Q: The target is a GNAT family N-acetyltransferase from Bacteroidota.

Target sequence: MILLPIHQTLSENTQFLNHPDCEPGLSMTIEFFNKIGYHPPWIGYYAQLDGNLVGGCAFKGKPKNGRVEIAYGTFPQYQHQGVGAEMCNQLVQLALETDPTVTVTARTLPEESYSTRILKKNGFVHLGTIWDDDDGDVWEWEYIRSK

Starting minibinder: MSEELKEVYERLEKLKGFFAGQGLRLYFQILFTLRFFDSVDIEKAKKLVELMEKYKENPSKELKREIFKILNEIMKAIAKKKPNVSEFFAFILN

A model of the two together, with the target as the first chain:
Amino acid sequence: MILLPIHQTLSENTQFLNHPDCEPGLSMTIEFFNKIGYHPPWIGYYAQLDGNLVGGCAFKGKPKNGRVEIAYGTFPQYQHQGVGAEMCNQLVQLALETDPTVTVTARTLPEESYSTRILKKNGFVHLGTIWDDDDGDVWEWEYIRSK
Amino acid sequence: MSEELKEVYERLEKLKGFFAGQGLRLYFQILFTLRFFDSVDIEKAKKLVELMEKYKENPSKELKREIFKILNEIMKAIAKKKPNVSEFFAFILN
């Protein structure tokens, strides 16, 4: 699996413009990072597997208070094939290679789902339910190093 | 688009600016709902706009929680109808 960076401006992302699975996520991702700041490698990526785009993943901005939140979404035709778990693993590795001191986190809806199974499989622990003014009611998750 | 759906769309479009200041997840979920409005159930869209108008008049955590609940349902329904939509990782919960 290869993570292809989503660049700051639409004109820098021409490789994605004609892909049916990139609309409208590409433009919204660019707008998101323009609002919160664009700080590679703490950005969004499309995941490529065997020459095909299979999903997207991101850091939700640069680390804040030693914590960095990840998100990922698998294209429907590639779901339930381990793609989401691999994107999650690749983001954790990229985060720790970039800054070994960060705590990698994730958020889900407060219910069991495919996403919660991916996080459990990738060594995340459930910290509980919180209210966040920006995200609402969420389950908070934290990556725990086994060594 | 039906006349009723068009009215609801226009009300949601007018609310977009206010909700840009209420949280990035809310803002992007509203943009997403507008983009795929043809795939949104009319009763859910009406409920969303009613809650958002009520929230703008009298903000509360309870109203914000109801808005998130409806938006989460709308997002799930859109994702089932538009298979290329579930990849919005930057503003979507996992």
């Amino acid at each position: 699996m290869i993570l292809l960076p989503i660049h700051q401006t639409l004109s820098e992302n021409t490789q994605f413009l004609n892909h049916p699975d990139c609309e409208p996520g590409l433009s919204m991702t660019i707008e998101f990072f323009n609002k919160i700041g664009y700080h590679p490698p703490w950005i969004g990526y499309y995941a490529q597997l065997d020459g095909n785009l299979v999903g997207g993943c991101a850091f939700k901005g640069k680390p804040k208070n030693g914590r960095v939140e990840i998100a990922y979404g698998t294209f429907p035709q590639y779901q339930h094939q381990g793609v989401g778990a691999e994107m999650c693993n690749q983001l954790v590795q990229l985060a720790l290679e970039t800054d070994p001191t960060v705590t990698v986190t994730a958020r889900t809806l407060p219910e069991e789902s495919y996403s919660t199974r991916i996080l459990k499989k990738n060594g995340f622990v459930h910290l509980g339910t919180i209210w966040d003014d920006d995200d609402g009611d969420v389950w908070e998750w934290e990556y725990i190093r086994s060594k | 688009m039906s006349e009723e759906l068009k009215e609801v769309y226009e009300r949601l479009e007018k609310l977009k600016g206010f909700f840009a200041g209420q949280g990035l997840r809310l803002y992007f979920q509203i943009l997403f709902t507008l983009r795929f409005f043809d795939s949104v159930d009319i009763e859910k869209a009406k409920k969303l706009v009613e809650l958002m108008e009520k929230y703008k008049e009298n903000p509360s955590k309870e109203l914000k929680r109801e808005i998130f609940k409806i938006l989460n349902e709308i997002m799930k329904a859109i994702a089932k109808k538009k298979p290329n939509v579930s990849e919005f990782f930057a503003f979507i919960l996992n």

All structures and binding changes here are computed predictions, not experimental observations.

Does the binder mutation L31K help or harm?

A: It helps predicted binding, so this candidate becomes the working design. Leucine, on helix 2, only grazes target M28 and E31. Lysine forms a salt bridge with that glutamate, which probably explains the gain.

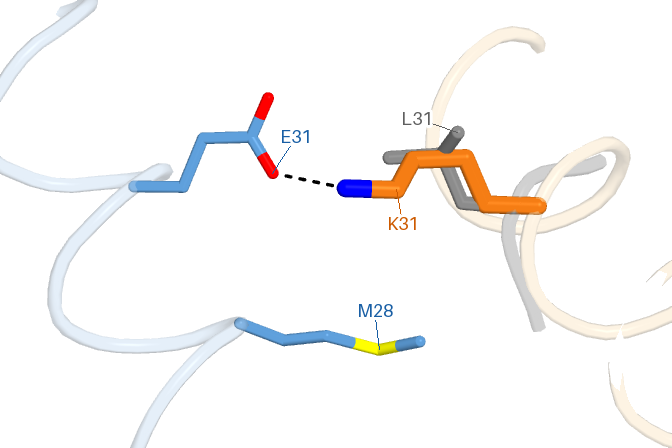
L31K beside target M28 and E31, with the old side chain gray, the new one orange and target residues blue. These views use one predicted model apiece and draw its polar contacts as dashes; the text follows the consensus of the predictions, so the two can differ.

Q: Were the binder to carry F28E, how would it fare?

A: Likely far worse, so F28 stays. Its ring, on helix 2, rests against target M28, E31 and F32, while the mutant cannot be placed reliably. A negative charge presumably suits neither the greasy patch nor the neighboring glutamate.

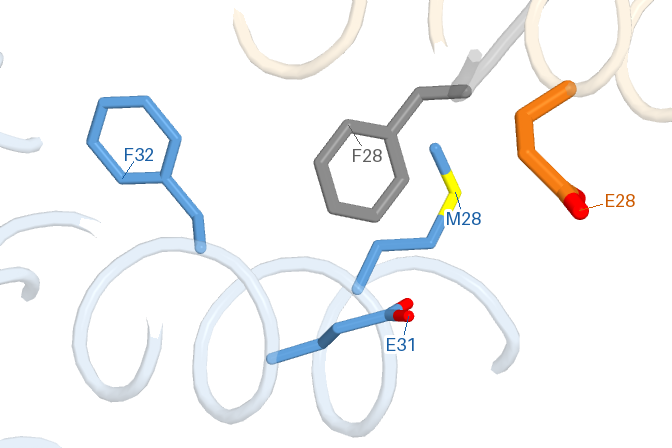
F28E with target M28, E31 and F32.

Q: Suppose I introduce R35E, R65L and P83I. What happens to binding?

A: Predicted binding falls sharply, and none is kept. Loop position 35 loses target P24, and position 83 on helix 5 loses target P76. On helix 4, L65 still touches target W131 but cannot replace arginine's salt bridge to D137. Any of these losses could contribute.

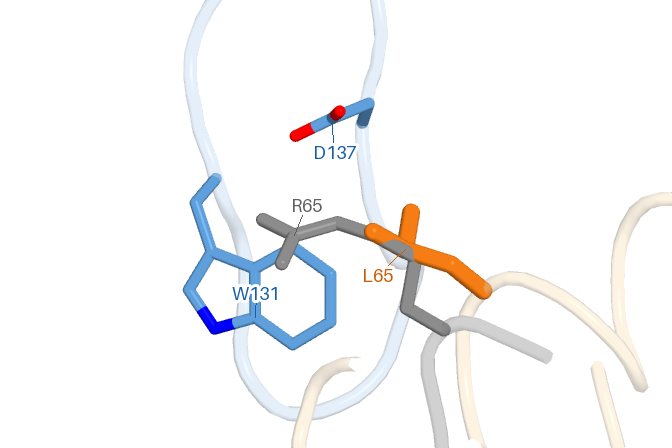
R65L with target W131 and D137.

Q: Tell me plainly whether F28Y, K64M and N72S help or harm.

A: They harm predicted binding greatly and are dropped. In the working design, F28 covers its hydrophobic patch, K64 touches target W131 and hydrogen-bonds to the D133 backbone, and N72 meets target L109. The candidate has no dependable pose, so contacts cannot single out a cause.

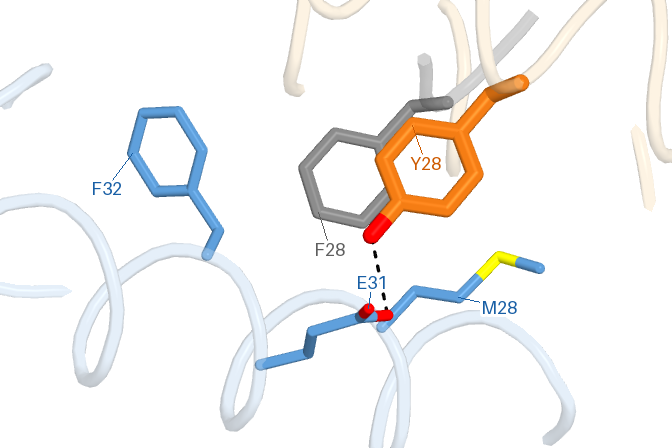
F28Y with target M28, E31 and F32.

Q: How would R35K fare against the working design?

A: Likely on par, so arginine stays. Both long, positive side chains lean on target P24 from the binder's loop.

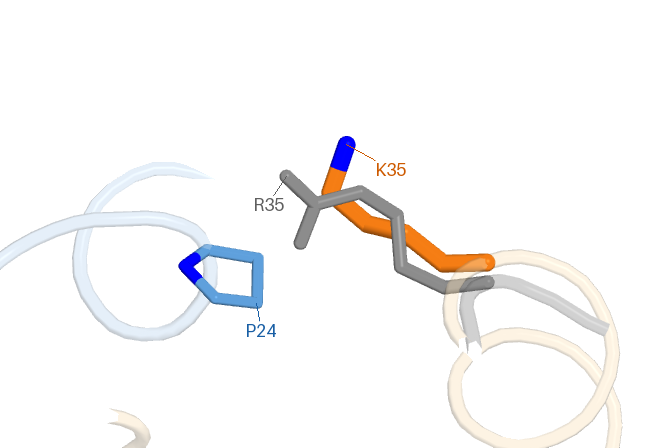
R35K beside target P24.

Q: What happens if I introduce F91M?

A: Predicted binding stays put, and the working design is unchanged. Phenylalanine, on helix 5, touches target T29. Flexible methionine also reaches target A58, without evident benefit.

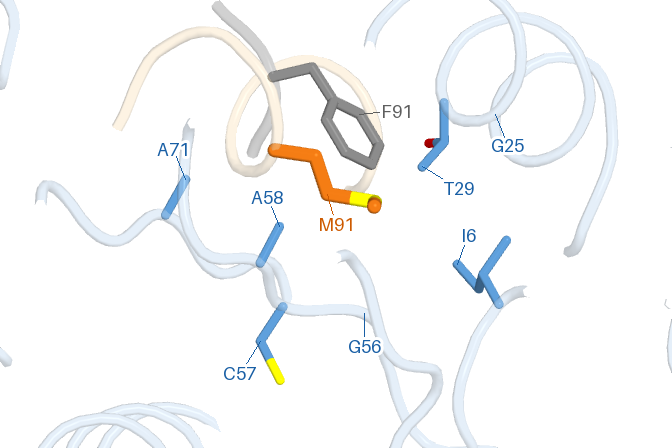
F91M with target residues including T29 and A58.

Q: Do R25H, Y27R and N94V help or harm?

A: They do severe predicted harm and are discarded. On helix 2, H25 keeps contact with target D135 and adds D134. R27 turns a hydrogen bond with target E31 into a salt bridge, but approaches the target's positive K35. At the binder's tail, valine loses asparagine's side-chain hydrogen bonds to the backbone of target I70, Y72 and R107, a plausible cause, though not an isolated one.

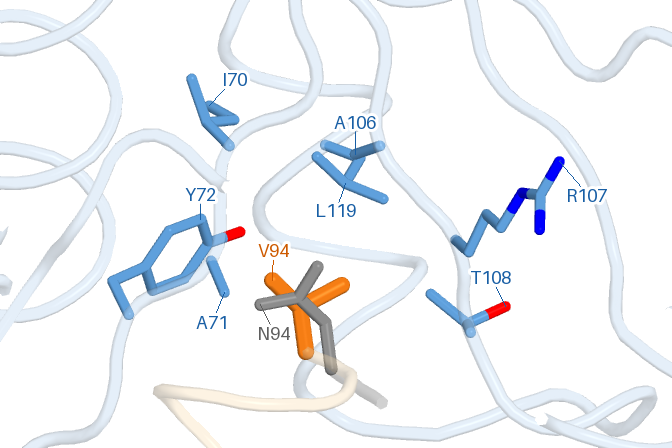
N94V with target residues including I70, Y72 and R107.

Q: Were the binder to carry I42V, F89V and F91M, how would it fare?

A: Likely better, and all three enter the working design. Positions 42, on helix 3, and 89, on helix 5, have no stable target contact on either side of this change. Where F91 touches target T29, M91 adds F32, F33, A58 and a backbone hydrogen bond to K60. Since F91M alone makes little difference, the smaller V89 may let it settle differently, but I42V could also matter.

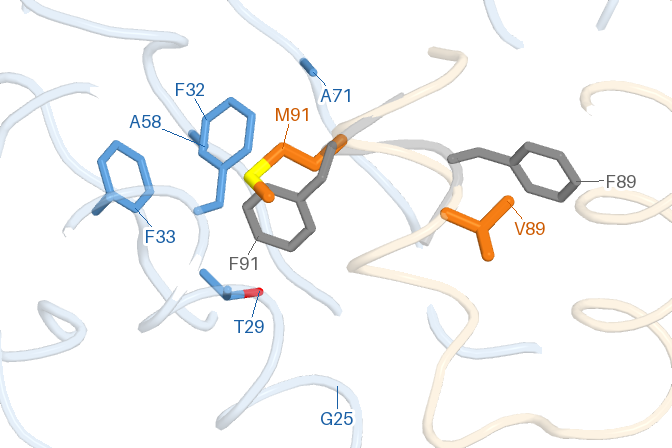
F91M and F89V with target residues including T29, F32, F33 and A58.

Q: Suppose I add K64L, E87Q and N94F. What happens?

A: Modelled binding drops steeply, so none carries forward. L64 loses target W131 and D133, including a salt bridge. Q87, on helix 5, keeps a hydrogen bond to target T29 but loses Y46 and F75. F94 lies against target R107, T108, L109 and V138 without asparagine's hydrogen bonds. The new packing apparently cannot offset the combined losses.

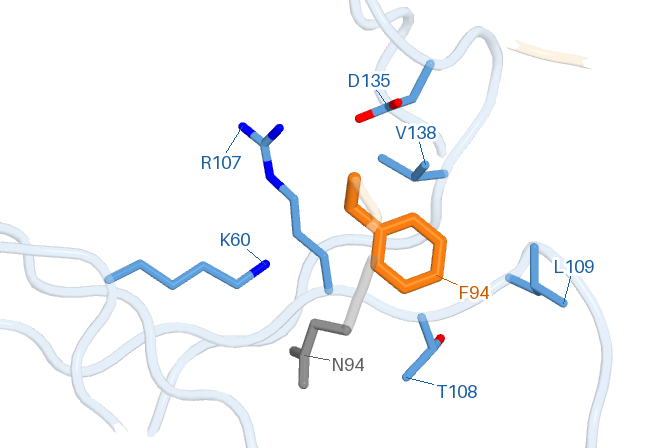
N94F near target R107, T108, L109 and V138, with the old binder laid onto the new pose.

Q: Tell me whether K69N, N84H and F88Y help or harm.

A: They help in the prediction, giving a new working design. Position 69, on helix 4, makes no lasting contact either way. On helix 5, H84 gives up hydrogen bonds to target E23 and G25 and merely brushes the surface. Y88 keeps target M28 and trades T29 for P24 and G25, while binder F28 and K31 also gain M28. Closer packing there may be responsible, but no single mutation can be credited.

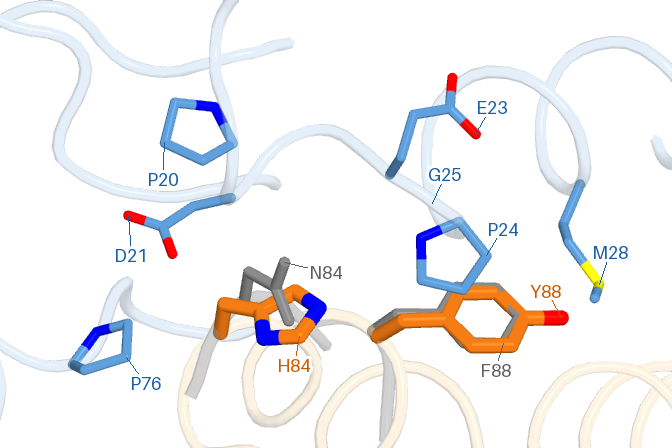
N84H and F88Y near target E23, P24, G25 and M28, with the old binder laid onto the new pose.

Q: How would a binder carrying S86E fare?

A: Likely about the same, so serine stays. Both residues hydrogen-bond from helix 5 to target Q79. Glutamate also touches target P76, but binder P83 loses that contact, suggesting an even trade.

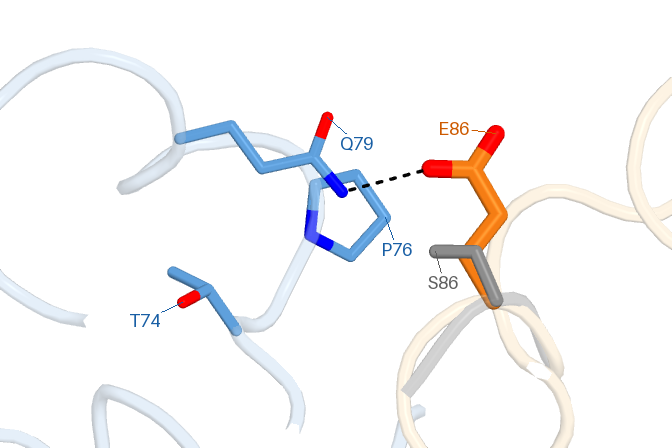
S86E with target T74, P76 and Q79.

Q: What happens with L5K, L24I and F28M?

A: Expected binding holds steady, and they are not adopted. Position 5, on helix 1, stays out of steady contact. On helix 2, I24 keeps target F32 and K35 and adds I36 and D134. The new methionine holds target M28 and E31 but loses F32 and K35. A flexible hydrophobic residue seems tolerable at 28, at least in this company.

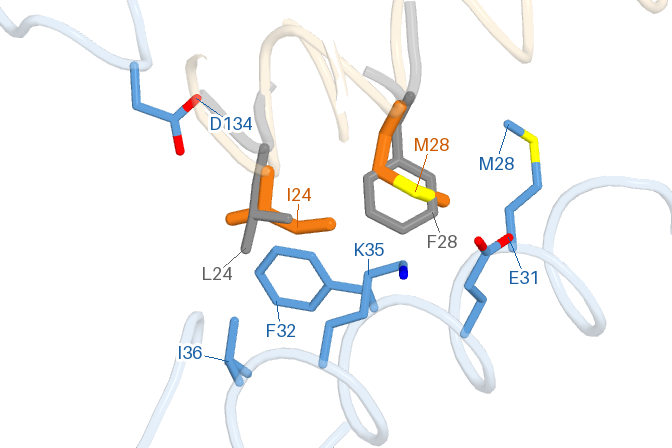
F28M and L24I with target M28, E31, F32, K35, I36 and D134.

Q: Does Y27R alone help or harm?

A: Neither, really, by prediction, so tyrosine stays. Arginine replaces the hydrogen bond to target E31 with a salt bridge, perhaps offset by repulsion from target K35. This points toward R25H or N94V in the earlier combination, although the working design has since changed.

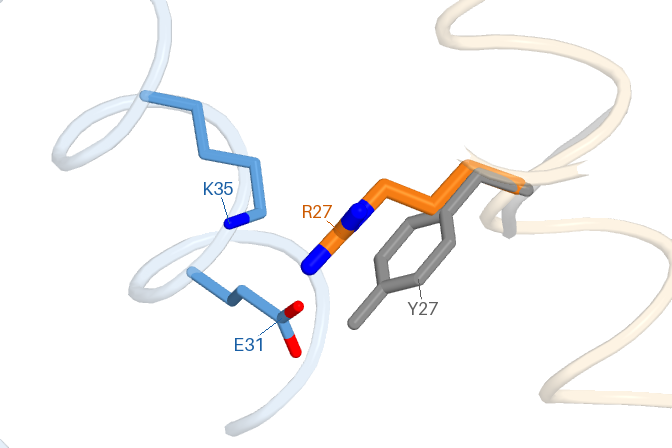
Y27R with target E31 and K35.

Q: Were the binder to carry R25H, F28L and R65Y, how would it fare?

A: Likely far worse, and they are set aside. No trustworthy pose emerges. The mutations remove positive charges beside target D135 and D137, along with the ring against target M28 and F32, and any of these could matter.

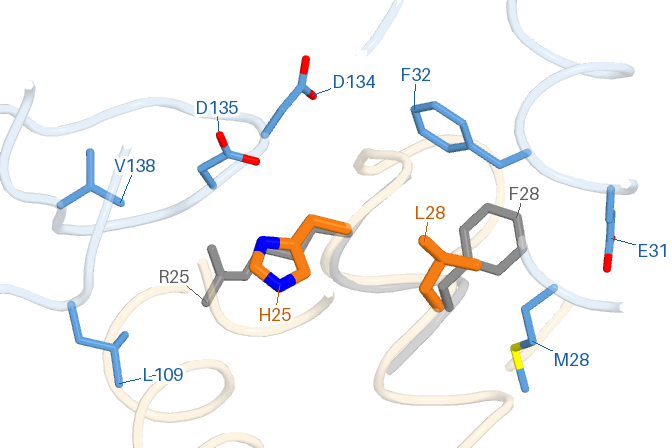
F28L and R25H near target M28, F32 and D135, with the candidate laid onto the earlier pose.

Q: Suppose I introduce F28W, R65L and L93M. What happens?

A: Predicted binding decreases greatly, so the working design stands. The pose is too uncertain to explain why. Tryptophan may crowd F28's patch, L65 cannot form the salt bridge to target D137, and M93 replaces a helix 5 leucine that touches target L109.

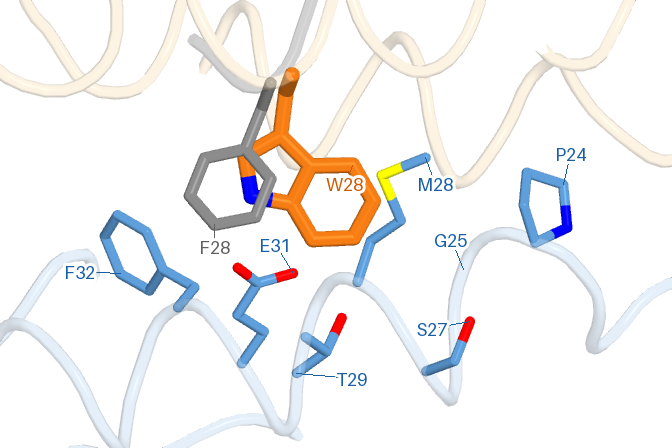
F28W near target M28, E31 and F32, with the candidate laid onto the earlier pose.

Q: Do L24V, K31R and Y88Q help or harm?

A: They harm predicted binding and are left out. V24 trades target K35 for I36, and R31 preserves the salt bridge to target E31. Q88 gains a hydrogen bond to the target's E23 backbone but loses M28. Losing that aromatic cover is one possible cause.

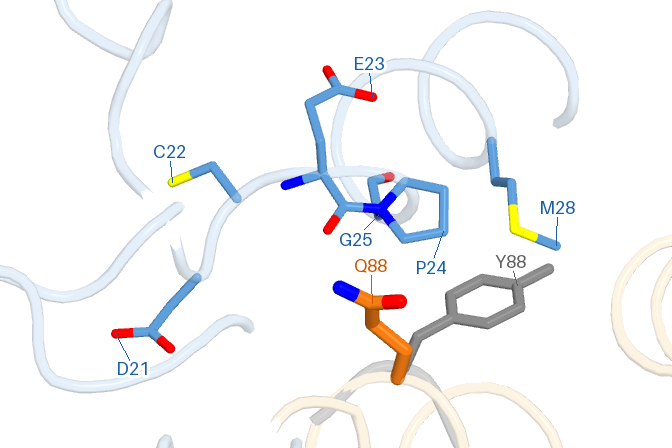
Y88Q with target residues including E23, P24, G25 and M28.

Q: Which design comes out best overall?

A: The one carrying L31K, I42V, K69N, N84H, F88Y, F89V and F91M. It is predicted to bind far better than the start, with a confidently modelled interface.

Final sequence: MSEELKEVYERLEKLKGFFAGQGLRLYFQIKFTLRFFDSVDVEKAKKLVELMEKYKENPSKELKREIFNILNEIMKAIAKKKPHVSEYVAMILN

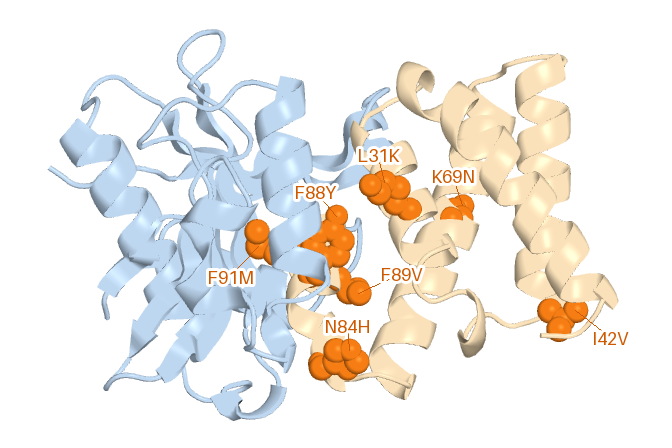
The final complex, with the target pale blue, the binder pale orange and side chains that differ from the start as orange spheres.

Q: What does this target want from a binder?

A: The predictions favor hydrophobic cover over target P24, M28 and F32, supplied by binder L24, F28, F32, F36 and Y88. They also favor positive side chains facing acidic ones: binder K31, R65 and K76 pair with target E31, D137 and E111, respectively. Only L31K shows a gain on its own.

Binder K61, K64, R65 and F68 gather around target W131, which appears to suit long or aromatic side chains. Toward the tail, the favored design has flexible M91 against target C57, A71 and Y72, and polar N94 hydrogen-bonding to the target backbone.

The predictions argue against glutamate at binder position 28. They also suggest caution in making K64, R65 or N94 hydrophobic, or removing the ring at 88, though that evidence comes from combined mutations. An extra contact or salt bridge need not improve predicted binding when another is lost or a like charge sits nearby.